The surface this antibody Fv covers lies on a TraR/DksA family transcriptional regulator from Pseudonocardia. It is a patch of short helices and loops, mostly near the C-terminus. Every structure and binding effect described here is a computed prediction, and none has been measured.

Target sequence: MPVTTHRPPPQRPGRRPGRRPGRREPDPPQLAGLRAALQAERRFRVEQLAVPPSAAVDPDGTALAEVRAAVLDGARRALTDIDDALAAMRQGRYTRCRGCAGPIPWVLLQAIPRTRLCPACQATAVDDAR

Starting design: VH: QVQLVQSGAEVKKPGSSVKVSCKASGYTFTSYSIHWVRQAPGQGLEWIGYIFPLIDWIEYNQKFKDKATITADESTNTAYMELSSLRSEDTAVYYCARAGIGLGYWGQGTLVTVSS VL: DIQMTQSPSTLSASVGDRVTITCSASSSVYNVHWYQQKPGKAPKLLIYTTSKLYSGVPARFSGSGSGTEFTLTISSLQPDDFATYYCHQHSSVPFTFGQGTKVEVK

Here is the predicted structure of the unmutated complex.
Amino acid sequence: MPVTTHRPPPQRPGRRPGRRPGRREPDPPQLAGLRAALQAERRFRVEQLAVPPSAAVDPDGTALAEVRAAVLDGARRALTDIDDALAAMRQGRYTRCRGCAGPIPWVLLQAIPRTRLCPACQATAVDDAR
Amino acid sequence: QVQLVQSGAEVKKPGSSVKVSCKASGYTFTSYSIHWVRQAPGQGLEWIGYIFPLIDWIEYNQKFKDKATITADESTNTAYMELSSLRSEDTAVYYCARAGIGLGYWGQGTLVTVSS
Amino acid sequence: DIQMTQSPSTLSASVGDRVTITCSASSSVYNVHWYQQKPGKAPKLLIYTTSKLYSGVPARFSGSGSGTEFTLTISSLQPDDFATYYCHQHSSVPFTFGQGTKVEVK
Repeated sequence: MPVTTHRPPPQRPGRRPGRRPGRREPDPPQLAGLRAALQAERRFRVEQLAVPPSAAVDPDGTALAEVRAAVLDGARRALTDIDDALAAMRQGRYTRCRGCAGPIPWVLLQAIPRTRLCPACQATAVDDAR
Repeated sequence: QVQLVQSGAEVKKPGSSVKVSCKASGYTFTSYSIHWVRQAPGQGLEWIGYIFPLIDWIEYNQKFKDKATITADESTNTAYMELSSLRSEDTAVYYCARAGIGLGYWGQGTLVTVSS
Repeated sequence: DIQMTQSPSTLSASVGDRVTITCSASSSVYNVHWYQQKPGKAPKLLIYTTSKLYSGVPARFSGSGSGTEFTLTISSLQPDDFATYYCHQHSSVPFTFGQGTKVEVK
């Protein structure tokens, strides 16, 4: 019988060794918690995008403008991923990898609620939103 | 630009071990999985396993569970694969490759030769 | 383990030929990826998720299939396309490769 073998790493905050891929979908309370985390991040990203630019021209504005543009681009990409994850929850596909269609493990969804990829396929979520 | 640079070729005696390194640059190391693939001379590709460094998630091909140990060092952006109890049939080029959907970036390969 | 079997193992072709390589899975997989490899070099991703062209890959390459049967097609073979091609399933650990198809000069 082919089995997935995991080597437990040293324990760290936010890291969960030994979790097996292919576990069943989260129960309703676990899913509600992940939805709430996504909704909270969504609110944060909406607020990032709502902050107006500085009222006055900054003498170093080129560097600050580039940093601000990067932050806003990141917020827009995160919102795209969050909205896709919330839609996947409504459609019952939240725990399915968009790359390989296999299960996304619990510990990964807890660490990265907006991910649409299993650990084997992991990339930045932006590449997957296309 | 994304690069994976592997350690140099190794010649090893049977029964010994070797640790192959894969140094990543040009991207956020912890956000992408690293896979290991081998290719014996004149043969096809054989998948060994992967690590997702952000959460230390590791999976192995069962064939290699007692042969290979995959690790990552976030402080140096380097993945490692250690091969133990080397035998002549372990002679191969060993590749690291960065995930995404598909393995889009590959190291140059590390030839490990096990000679009696 | 899901076995991936490519056909043919070796294919002799001329520049301009249409080349088709098949990949059969021993049980259903969601998708395959296709790789090109030239001697002494690392593999290069061509097609991901069965039919999507990887960045920088010429449009003469295409992929199709579902379930247990997948194909890679080169619509008009070019000199740069003489190489070995591998399919790869990513649906179930271990993520197996096909044994390869060598496309060589006729």

Binder residues carry H: for the heavy chain or L: for the light chain, target residues have no prefix, and numbering is sequential along each chain. At the start, H:Ser33, H:His35 and H:Tyr50 meet the helical Pro119 and Ala120, while CDR-H2 also covers Leu108 and Ile112. Each trial mutates the incumbent, the best design so far.

Trial 1 puts methionine in place of H:Glu59, in CDR-H2, and the binder is predicted to stick worse than the incumbent. The glutamate has no stable partner and the variant cannot be placed reliably, so contacts do not explain the loss. The negative charge may suit this arginine-rich target.

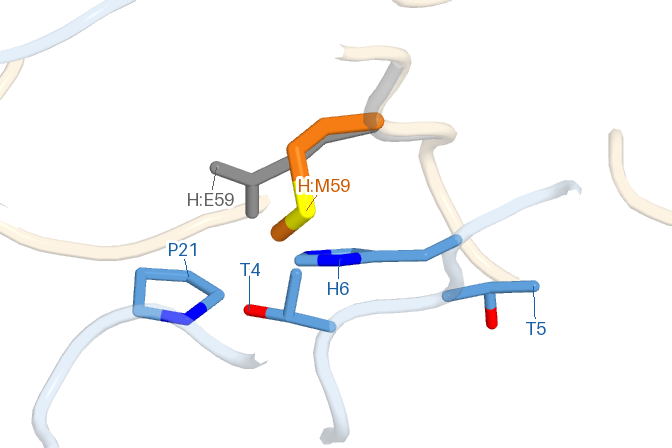
Methionine in place of H:Glu59 near His6 and Pro21, with the old side chain gray, the new one orange and target residues blue. Throughout, dashed lines are the polar contacts of just the one model drawn; the discussion ignores those that don't recur across predictions.

In trial 2, glutamate in place of L:Asn31, in CDR-L1, leaves predicted binding about the same. The asparagine grazes Gly99, whereas the glutamate rests against Cys100. As the binder shifts, L:Tyr30 gains packing with Arg96 and H:Leu54 loses Ile112, changes that may cancel. The incumbent stays.

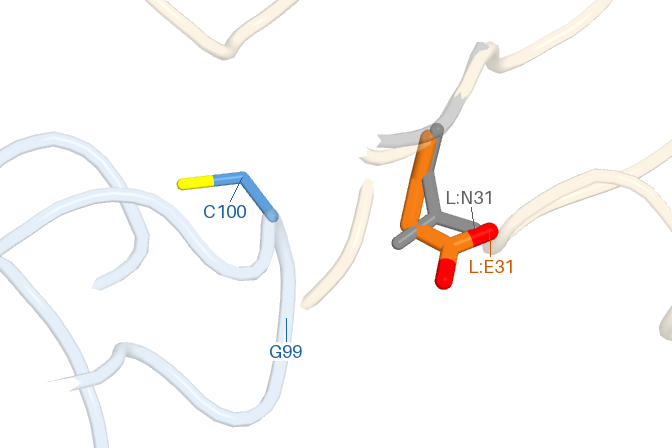
Glutamate in place of L:Asn31, beside Gly99 and Cys100.

Trial 3 combines alanine in place of H:Ser31 with aspartate in place of H:Ala99, and computed binding strength seems lower than the incumbent's. The serine in CDR-H1 only brushes Gln122 and Ala123, but the alanine in CDR-H3 lies against Cys121. No dependable pose emerges. Burying a charge there could be costly, though neither mutation is tested alone.

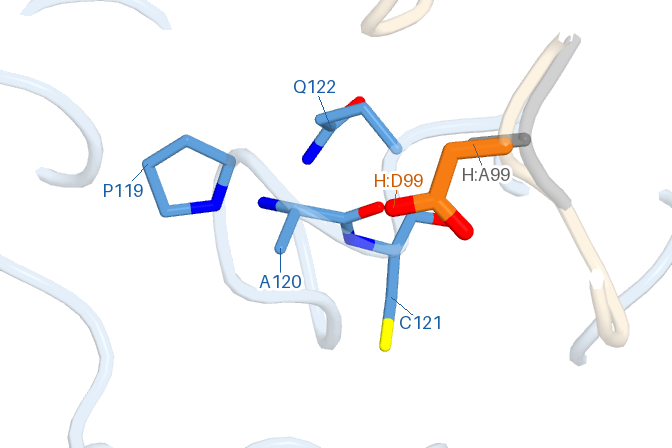
Aspartate in place of H:Ala99, near Ala120 and Cys121.

With threonine in place of H:Ser33, trial 4 is expected to hold the target less well than the incumbent. This CDR-H1 serine hydrogen-bonds to the backbone of Pro119, and the variant's placement is uncertain. Threonine keeps the hydroxyl, so its extra methyl group may crowd the site.

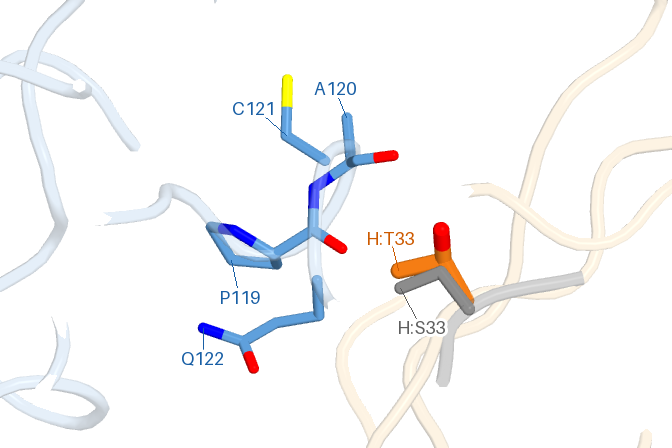
Threonine in place of H:Ser33, near Pro119 and Gln122.

In trial 5, arginine in place of L:Tyr48 makes predicted binding stronger. The framework tyrosine has no lasting contact. In a shifted pose, the arginine lies along Arg130 and hydrogen-bonds to its backbone. A long, positive side chain plausibly suits this tail, with its two aspartates and exposed backbone oxygens. This variant becomes the incumbent.

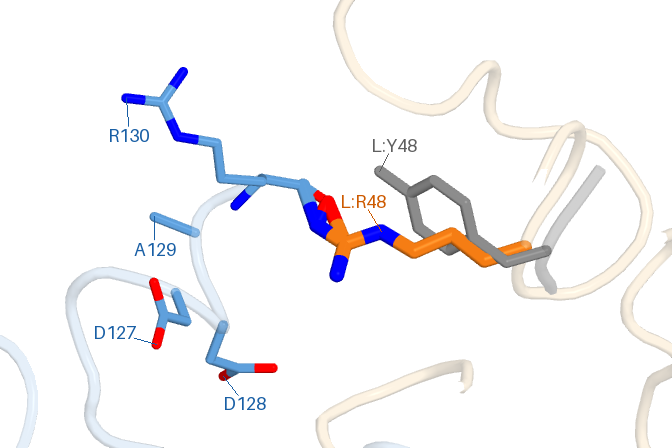
Arginine in place of L:Tyr48, beside Asp127, Asp128 and Arg130.

Trial 6 has alanine in place of H:Ser33, tryptophan in place of H:Tyr50 and tyrosine in place of L:Arg48; modelled binding strength seems far below the incumbent's. No convincing complex forms. The side chains that bond to Pro119 and Arg130 are gone, and a larger ring must fit against Pro119 and Ala120. Undoing the arginine probably contributes, but the shares are unknown.

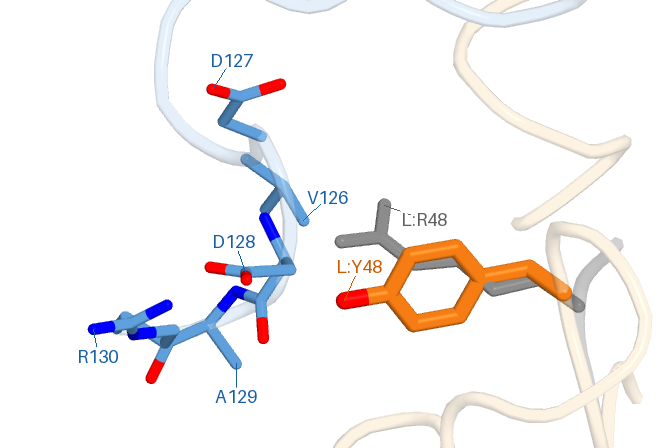
Tyrosine in place of L:Arg48, near the tail from Val126 to Arg130.

The trial 7 binder, bearing tryptophan in place of H:Ile101, is predicted to stick far worse than the incumbent. The CDR-H3 isoleucine nestles against Gly99 and Leu117, while the variant finds no reliable position. The rigid indole is probably too bulky for that space.

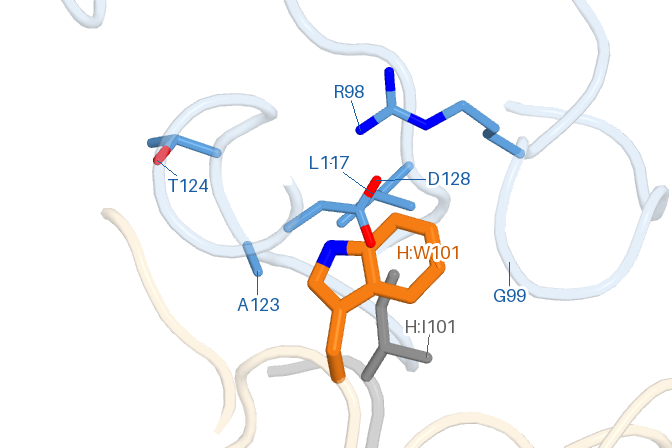
Tryptophan in place of H:Ile101, near Gly99 and Leu117.

In trial 8, arginine in place of H:Ser31 and glutamine in place of L:His90 together make computed binding much stronger. Like the serine, the arginine skims Gln122 to Thr124, and it also just reaches Ile112. The CDR-L3 histidine presses on Ala120 and Cys121; the glutamine only grazes these and Cys100.

The gain may come from the resettled pose: H:Tyr50 now hydrogen-bonds to the Ala120 backbone, H:Trp57 meets Arg23, and L:Tyr30 meets Gly99. Neither mutation can be credited alone, and both enter the incumbent.

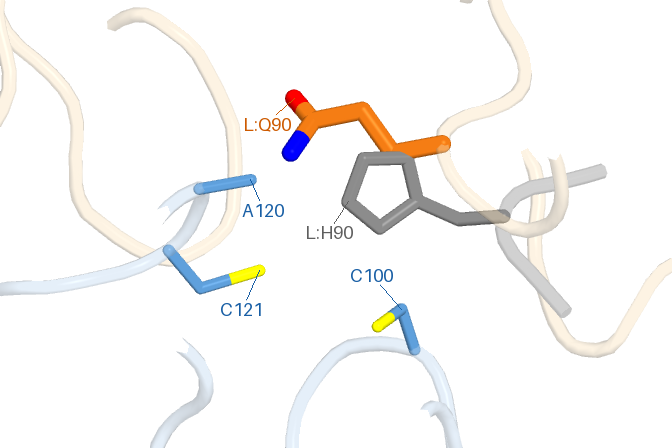
Glutamine in place of L:His90, beside Cys100, Ala120 and Cys121.

For trial 9, with tyrosine in place of H:Trp57, predicted binding strength seems far lower than the incumbent's. The CDR-H2 tryptophan spans Arg23, Pro105, Val107 and Pro119, but the smaller ring keeps only the prolines. The binder moves, bringing H:Phe52 onto Pro119 while breaking backbone hydrogen bonds from H:Ser33 to Gln122 and from L:Asn31 to Gly99. In this design, the broad ring appears to steady the pose.

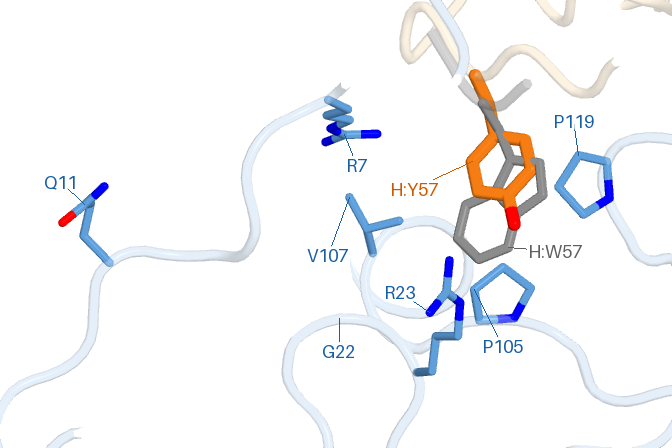
Tyrosine in place of H:Trp57, near Arg23, Pro105, Val107 and Pro119.

Trial 10 brings serine in place of H:Arg31, asparagine in place of L:Tyr30 and arginine in place of L:Asn31, and the binder is expected to stick far worse than the incumbent. Its position is unresolved. The mutations remove a light contact around Gln122, the ring covering Gly99 to Ala101, and the amide bonded to Gly99. Any of these could matter.

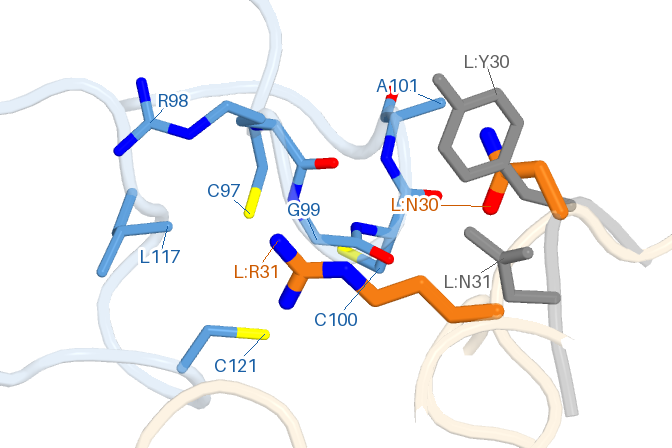
Asparagine in place of L:Tyr30 and arginine in place of L:Asn31, near Gly99, Cys100 and Ala101.

In trial 11, phenylalanine in place of L:Tyr30 makes little difference to modelled binding. Both rings cover Gly99, Cys100 and Ala101, suggesting that the hydroxyl adds little. The incumbent keeps its tyrosine.

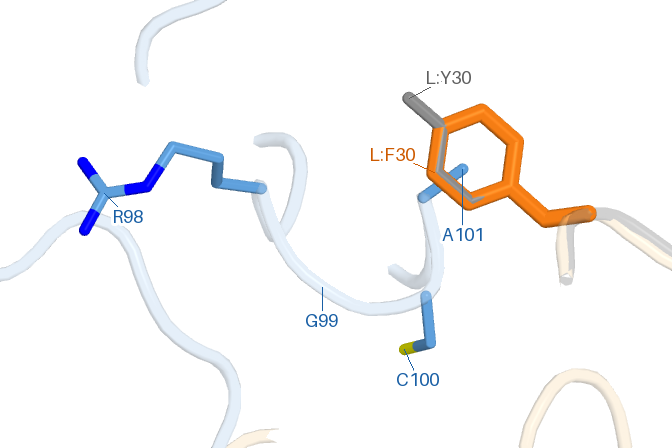
Phenylalanine in place of L:Tyr30, beside Gly99, Cys100 and Ala101.

Trial 12 joins phenylalanine in place of H:Tyr32, glutamate in place of H:Tyr50 and leucine in place of H:Gly100; computed binding strength seems far below the incumbent's. No trustworthy pose remains. H:Tyr32 loses the hydroxyl available for bonding to Thr124 and Asp127, a charge replaces the ring on Pro119 and Ala120, and bulk appears near Cys121. These possible costs cannot be separated.

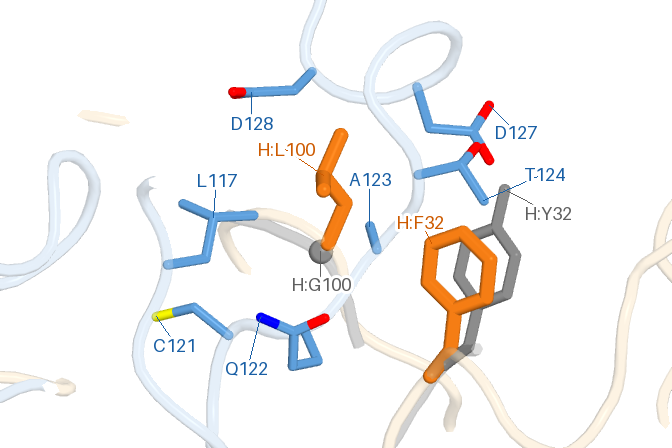
Phenylalanine in place of H:Tyr32 and leucine in place of H:Gly100, near Cys121, Thr124 and Asp127.

Trial 13 carries tyrosine in place of H:Trp57, leucine in place of H:Ile101 and glutamine in place of L:Val93, and is predicted to stick better than the incumbent. The leucine keeps Gly99 and Leu117, adds Cys121, Ala129 and Arg130, and forms a backbone-to-backbone hydrogen bond with Asp128. The tyrosine loses Arg23 but this time retains Val107. In CDR-L3, neither valine nor glutamine makes a persistent contact.

Around the tail, H:Arg98 moves its salt bridge from Asp127 to Asp128, H:Tyr32 trades Asp127 for the Ala125 backbone, and L:Tyr54 settles against Asp127. The leucine's reach may explain the gain, but it is never isolated. All three mutations go forward, including one that fared badly alone: context matters.

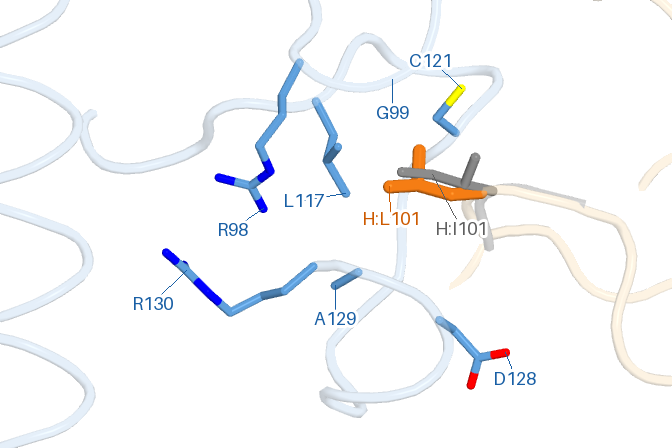
Leucine in place of H:Ile101, among Gly99, Leu117, Cys121 and Asp128 to Arg130.

In trial 14, serine in place of H:Tyr32 and methionine in place of L:Asn31 make predicted binding weaker. The serine bonds to the Thr124 backbone but gives up the ring's packing with Ala123 and Thr124 and the bond to Ala125. The methionine touches Cys100, forfeiting the Gly99 bond. The pose shifts: H:Arg98 regains Asp127, but H:Arg31 loses Thr124, and H:Leu101 loses Leu117 and Asp128. Either mutation could be responsible.

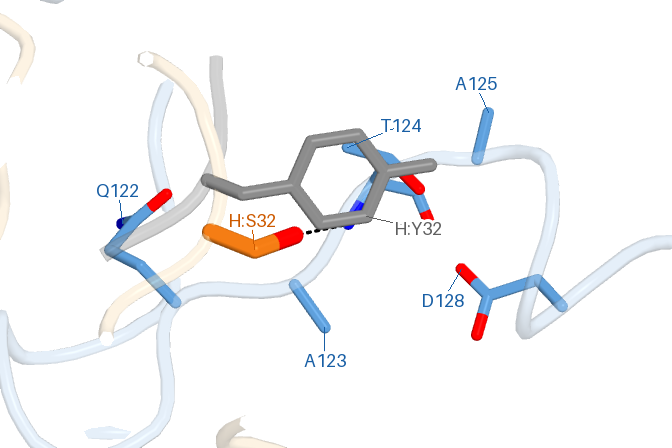
Serine in place of H:Tyr32, near Ala123, Thr124 and Ala125.

The best design is therefore that of trial 13, with a confidently modelled interface and far stronger predicted binding than the start. It carries H:Arg31, H:Tyr57, H:Leu101, L:Arg48, L:Gln90 and L:Gln93.

Final design: VH: QVQLVQSGAEVKKPGSSVKVSCKASGYTFTRYSIHWVRQAPGQGLEWIGYIFPLIDYIEYNQKFKDKATITADESTNTAYMELSSLRSEDTAVYYCARAGLGLGYWGQGTLVTVSS VL: DIQMTQSPSTLSASVGDRVTITCSASSSVYNVHWYQQKPGKAPKLLIRTTSKLYSGVPARFSGSGSGTEFTLTISSLQPDDFATYYCHQQSSQPFTFGQGTKVEVK

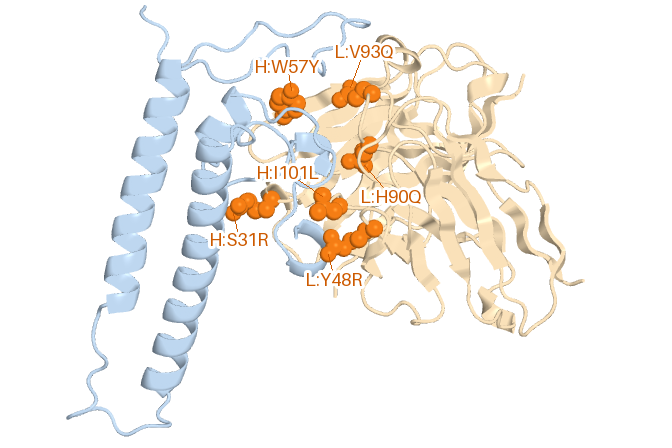
The final complex, with the target pale blue, the binder pale orange and side chains that differ from the start as orange spheres.

The predictions favor a close fit around Pro119 to Cys121, with small H:Ser33 and H:Ala99 beside H:His35 and H:Tyr50. They favor aromatic rings at H:32, H:57 and L:30, and an aliphatic side chain at H:101 against Leu117. The acidic tail suits L:Arg48 and H:Arg98, while H:Glu59 pairs with Arg23 in the final model. H:Arg31 and L:Gln90 are supported only as a pair.

They argue against tryptophan at H:101, threonine at H:33 and methionine at H:59. Tyrosine at H:57 is favored only alongside H:Leu101 and L:Gln93; on its own, it is a change to avoid.